The target is bacteriophage lambda head decoration protein D.

Target sequence: MPDKYIRLAASGGLAETEAIASSAGSGDAGKIVATDGSGKLAANLMPTGIGADTAQIIASEALAAGDLVNVWSSSGQFRVRKADGSTAGKEAHCFVLTAVAANATATCYYEGSNTAVTGLSPGVAYLSPTTAGGSTATAPTAAGQLVQVVGLAVSATCLNFNYGTPVLRS

Starting nanobody, numbered sequentially along the chain: QVQLVESGGGLVQAGGSLRLSCVVSGSVDYRSVLGWYRQAPGKQRELVAAIFREHIPIYVDSVKGRFTISKDNAKKTVYLQMNSLKPEDTADYFCNLRKLLNTGDNVWGQGTQVTVSS

In silico complex, binder last:
Amino acid sequence: MPDKYIRLAASGGLAETEAIASSAGSGDAGKIVATDGSGKLAANLMPTGIGADTAQIIASEALAAGDLVNVWSSSGQFRVRKADGSTAGKEAHCFVLTAVAANATATCYYEGSNTAVTGLSPGVAYLSPTTAGGSTATAPTAAGQLVQVVGLAVSATCLNFNYGTPVLRS
Amino acid sequence: QVQLVESGGGLVQAGGSLRLSCVVSGSVDYRSVLGWYRQAPGKQRELVAAIFREHIPIYVDSVKGRFTISKDNAKKTVYLQMNSLKPEDTADYFCNLRKLLNTGDNVWGQGTQVTVSS
């Protein structure tokens, strides 16, 4: 239950009001904020330009935490699927930090620290041509594979993701 | 208010090139998605290309390798470079701005006609 505070009502009397844990827009102007159920401030309370660079996109297939994902058009609607270096057109555009069921909304990160991965070799990371949604330390070599730098593995468990221009291996 | 004005359409022979321009007036949040759609007669409007965050392009499979989307922030202009044009690329081309990928406000331009003859 969110904490309450005492405020001066428009009538001039005192009123008890619940703090807000998220913003519904300008109707919440002037209200006192509380942390959310995870003890954090909701992203929609922050001014434009503060916070992770994300978009909300429906997943067209199930996604695992840490997957690199490809934004594509399905029946005229933007969707996300696992990125895949074995398939032209499945270059990585973003990543997810949590698992997402098919047809559920994914929070897609365009850049930043992907900490939901394991087993990385430090150094330049490429989109994997053998594991959908994954990265690899070795540039793909087979014809028809995508060579795409997807960032820098800064530890075994952190990929600092950045979009690299994909190049189709000939 | 945001307005989008397309230009650059015309008639071109198969194998030719055109560059479409979309001038954006008004204030645009950098998280908005700018893109190009096309509509052939009797068909639904379809995505051609979009650019996220000024540097992440998305293309429909039929145009990959032939079309390039780009943005010039100083001129507030989005371009679609269309190379190796085919008769099936014939359509009205529309510039679009979205604040959210799946929902939210859309702004459309008036469109520019591209006709590719054999």

All structures and binding changes are computational predictions, not measurements.

## Mutant 1

H55Y+P57I+L101F is predicted to give a much tighter hold than the starting design. In CDR3, F101 keeps leucine's contacts with target I57 and F78 and adds A55. In CDR2, Y55 rests against target Y163, which histidine only grazes, while binder I57 loses proline's contacts with target H93 and Y163. The larger aromatic rings may bury more surface, but no single mutation can be credited. All three are carried forward.

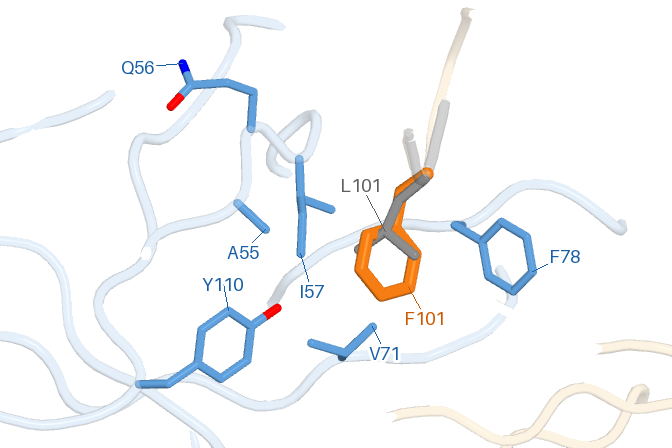
L101F near target A55, I57, V71 and F78, with the old side chain gray, the new one orange and target residues blue. Throughout, dashed lines are the polar contacts of just the one model drawn; the text goes by what most predictions agree on, which may be fewer bonds.

## Mutant 2

I58H+R98L is predicted to weaken binding sharply relative to the best design so far. Binder I58 in CDR2 ordinarily sits against target V71, W72, S73 and F78, whereas R98 in CDR3 only brushes target F78. Polar histidine may suit this largely hydrophobic patch poorly, but the mutant cannot be placed reliably and the cause remains uncertain.

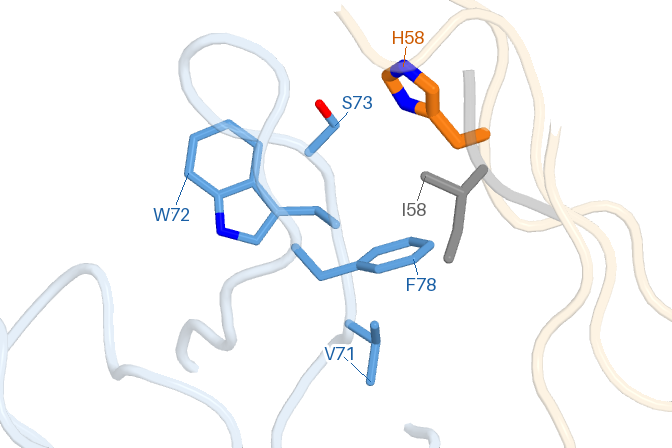
I58H with target V71, W72, S73 and F78.

## Mutant 3

Judged against the best design so far, L100G confers improved predicted binding and is retained. Neither residue at this CDR3 position touches the target consistently, and binder V33 loses its packing against target F78, so the contacts do not explain the gain. Glycine may let the loop settle more easily.

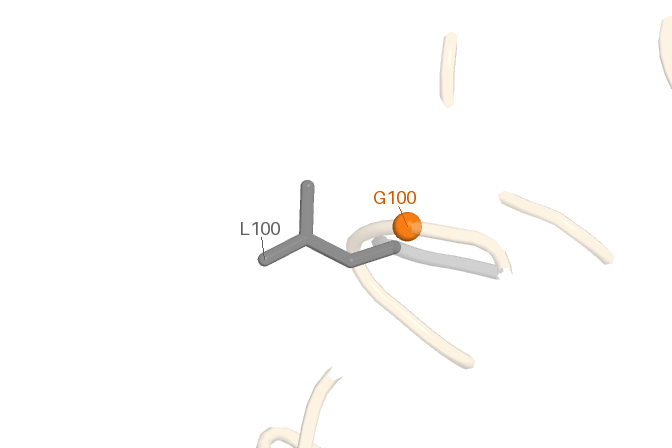
L100G, with no target residue near enough to be drawn.

## Mutant 4

With Y30F, the binder is expected to track the best design so far closely. The CDR1 tyrosine only skims target D53, so there is apparently little to lose when phenylalanine makes no lasting contact. Binder R53 also stops packing against target Y110. The mutation is not kept.

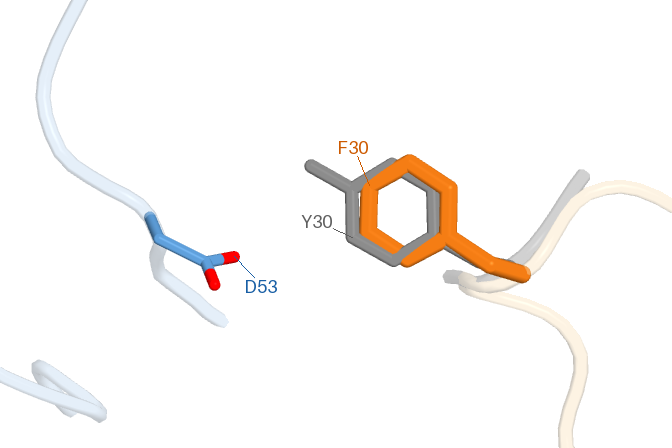
Y30F with target D53.

## Mutant 5

Y55P yields a binder predicted to grip less firmly than the best design so far. Both residues lie against target Y163, so the contacts alone do not explain the decline. Proline may offer less surface to that ring or constrain CDR2 unfavorably.

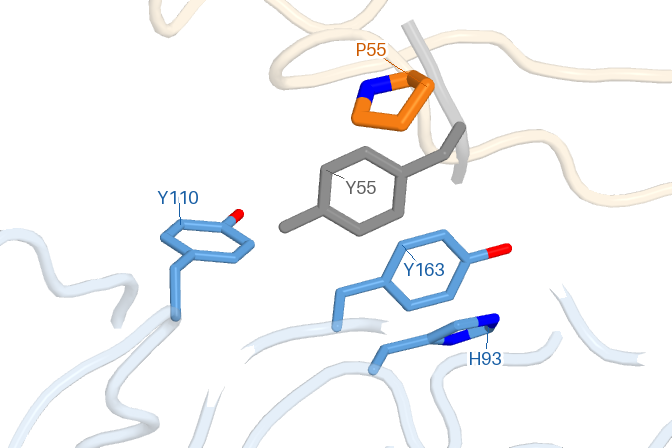
Y55P with target H93, Y110 and Y163.

## Mutant 6

The predicted effect of F101N is to weaken binding greatly. In the best design so far, F101 touches target A55, I57, V71 and F78; asparagine retains only A55. Neighboring binder N102 also loses its packing and backbone hydrogen bond with target I58. A small polar amide probably cannot replace the ring on this hydrophobic surface.

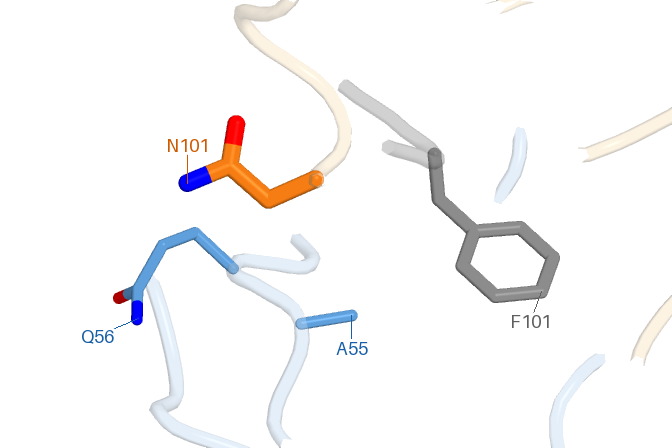
F101N near target A55 and Q56, with the old binder overlaid on the new pose.

## Mutant 7

Y55E+F101N leaves the modelled hold far looser than in the best design so far. The binder shifts, N101 hydrogen-bonds to target T48 away from the hydrophobic patch, and binder N102 loses its bonds to the backbone of target I58 and F78. E55 only grazes target Y163 and T165. Because F101N is very damaging alone, the contribution of Y55E is unclear.

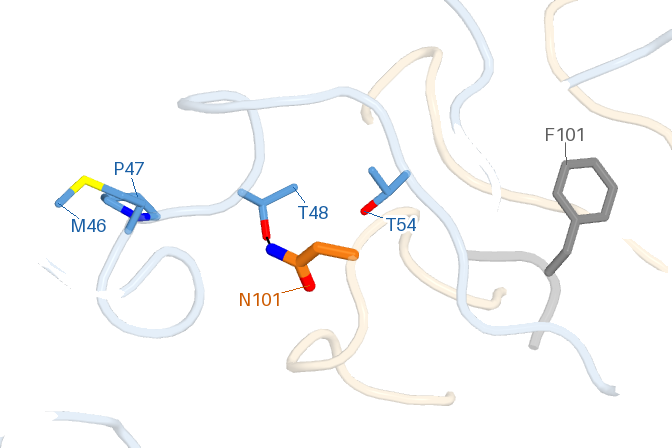
F101N near target M46, P47, T48 and T54, with the old binder overlaid on the new pose.

## Mutant 8

V33A is predicted to bind much more weakly than the best design so far. Alanine loses the CDR1 valine's marginal contact with target F78. Binder R98 now packs against that residue, while binder N102 loses its hydrogen bond to the F78 backbone. So large a penalty suggests that valine helps position the surrounding loops.

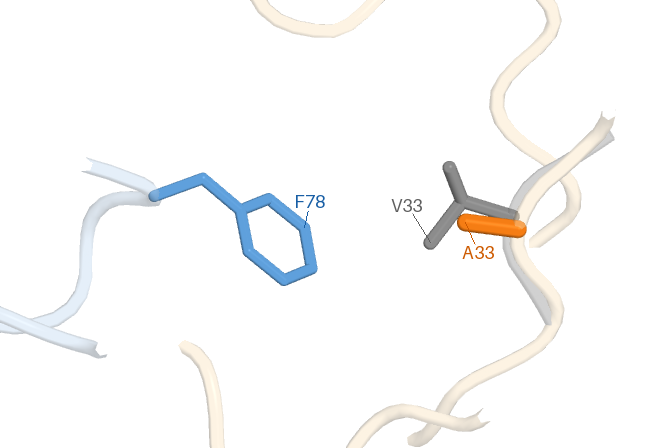
V33A with target F78.

## Mutant 9

Against the best design so far, A50R+I56R confers greatly diminished predicted binding. Before mutation, these CDR2 residues make close contacts: A50 with target F78, and I56 with target V71, H93 and Y110. Long, charged arginines plausibly crowd these sites, although the mutant has no dependable pose and either mutation could be responsible.

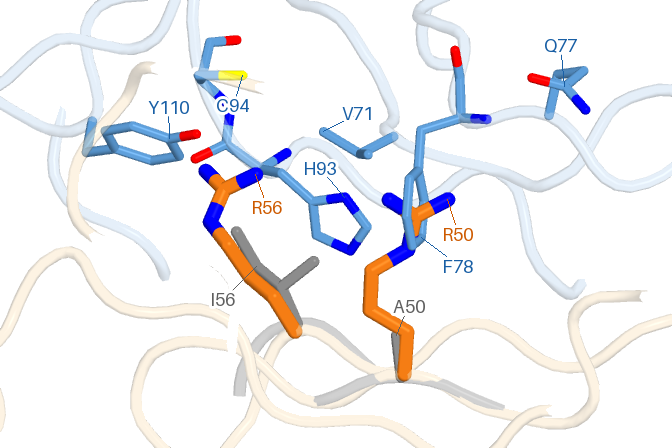
A50R+I56R overlaid on the earlier design's pose, near target V71, F78, H93 and Y110.

## Mutant 10

With R31K+F52L+N102H, the binder is expected to roughly match the best design so far. K31 in CDR1 turns a glancing contact with target D53 into a salt bridge, and L52 in CDR2 preserves packing against target Y110. H102 touches target I57, I58 and F78, keeping the backbone hydrogen bond to I58 but not to F78. Gains and losses may cancel, and the mutations are not kept.

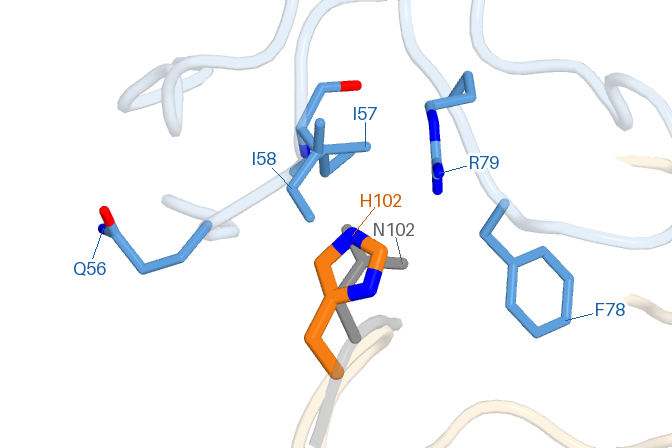
N102H with target Q56, I57, I58, F78 and R79.

## Mutant 11

R31K+F52L+R53S yields a predicted grip far less firm than that of the best design so far. In CDR2, R53 forms a salt bridge with target D53 and leans on Y110; serine instead hydrogen-bonds to target Y163. Binder N102 also loses its contacts with target I58. The other two mutations are tolerated in mutant 10, which points to R53S, although the presence of N102H there prevents a clean comparison.

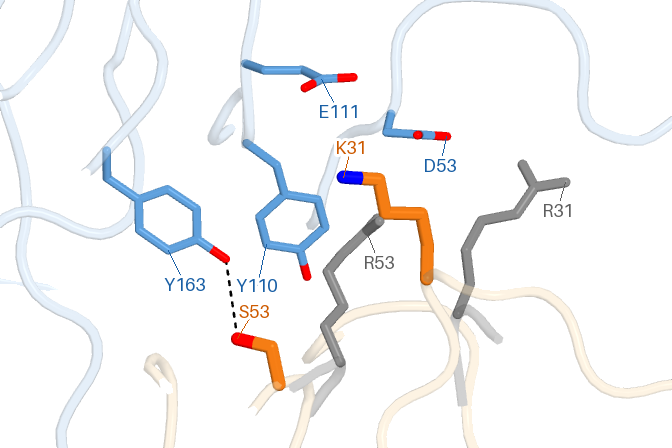
R31K+R53S with target D53, Y110, E111 and Y163.

## Mutant 12

I58V+Y59R leaves computed binding about level with the best design so far and is not adopted. Valine preserves isoleucine's contacts with target V71, W72, S73 and F78, suggesting that a smaller branched hydrophobe suffices. Next to it in CDR2, R59 gives up only tyrosine's faint contact with target S73.

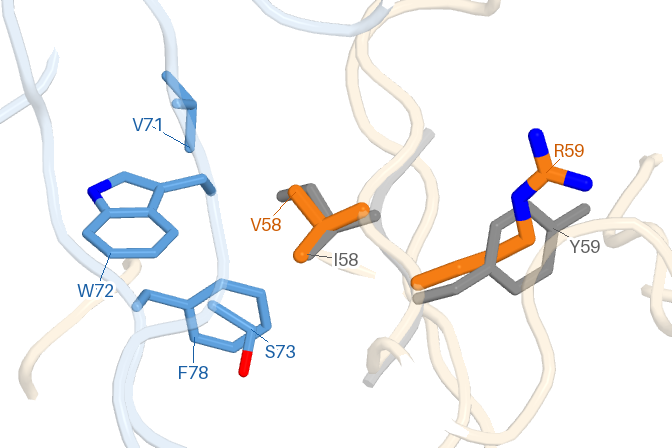
I58V+Y59R with target V71, W72, S73 and F78.

## Mutant 13

F101Y loosens the predicted hold relative to the best design so far. Tyrosine leaves the patch formed by target A55, I57, V71 and F78 and merely brushes target A43, N44 and T54. Binder N102 loses its hydrogen bonds to the target backbone. The added hydroxyl is probably hard to bury here, so an aromatic ring alone seems insufficient.

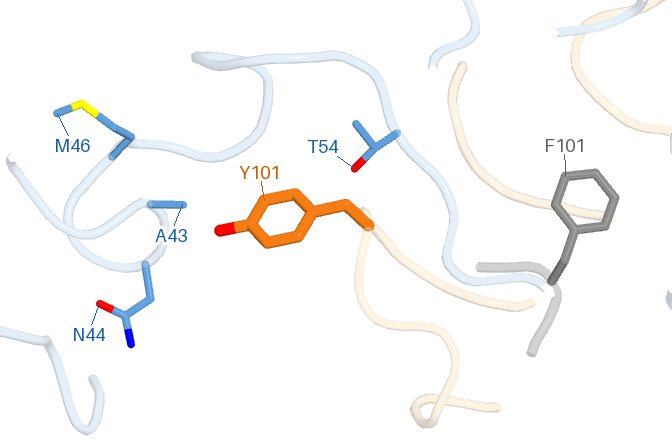
F101Y near target A43, N44, M46 and T54, with the old binder overlaid on the new pose.

## Mutant 14

Y30K+F52Q is predicted to strengthen binding over the best design so far, and both mutations are carried forward. K30 forms a salt bridge with target D53, which tyrosine scarcely reaches. Q52 keeps the packing against target Y110 and adds a hydrogen bond to it. Elsewhere, binder R98 gains contact with target F78, and binder F101 loses target A55. Both new residues appear to complement this polar region, but their contributions are not separated.

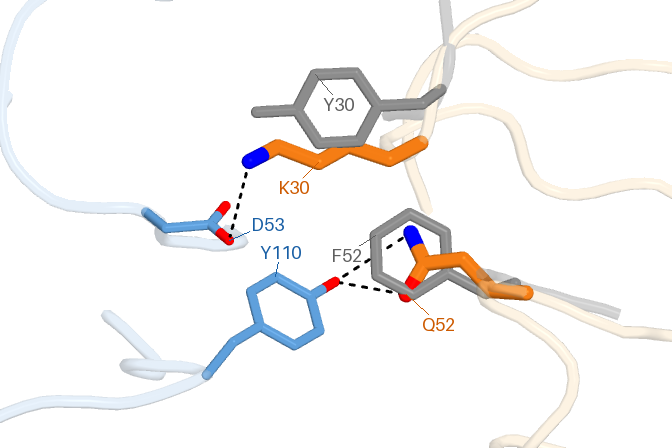
Y30K+F52Q with target D53 and Y110.

## Mutant 15

Judged against the best design so far, A50G confers essentially no change in predicted binding and is not kept. Removing the methyl group leaves only a light contact with target F78, while binder V33 gains packing there and may compensate.

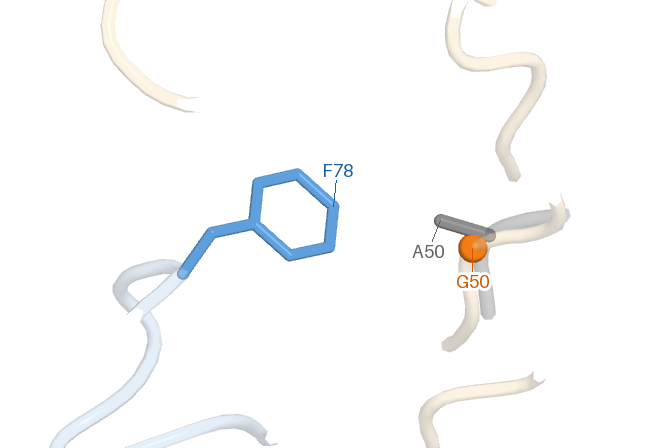
A50G with target F78.

## What the target favors

The best design overall is mutant 14, which carries Y30K+F52Q+H55Y+P57I+L100G+L101F. It is predicted to bind far better than the starting design, with a confidently modelled interface.

Final sequence: QVQLVESGGGLVQAGGSLRLSCVVSGSVDKRSVLGWYRQAPGKQRELVAAIQREYIIIYVDSVKGRFTISKDNAKKTVYLQMNSLKPEDTADYFCNLRKGFNTGDNVWGQGTQVTVSS

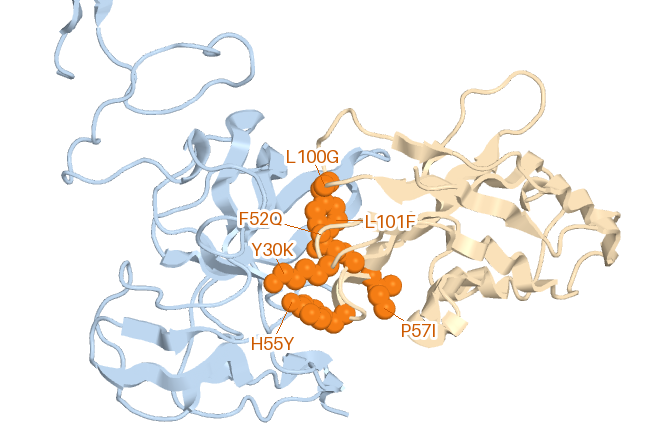
The final complex, with the target pale blue, the binder pale orange and side chains that differ from the start as orange spheres.

The predictions favor hydrophobic coverage of the target strands around I57, V71 and F78. On the binder, this means phenylalanine at 101, isoleucine at 56, isoleucine or valine at 58, valine at 33 and a small residue at 50. Glycine suits position 100, and asparagine or histidine at 102 can hydrogen-bond to the target backbone.

Around this core, they favor binder K30 and R53 paired with target D53, binder Q52 bonded to target Y110, and binder Y55 against target Y163. They disfavor polar groups at binder position 101, even a single hydroxyl, as well as alanine at 33 and proline at 55. Histidine at 58, serine at 53 and arginine at 50 or 56 also look best avoided, although that evidence comes only from combined mutations.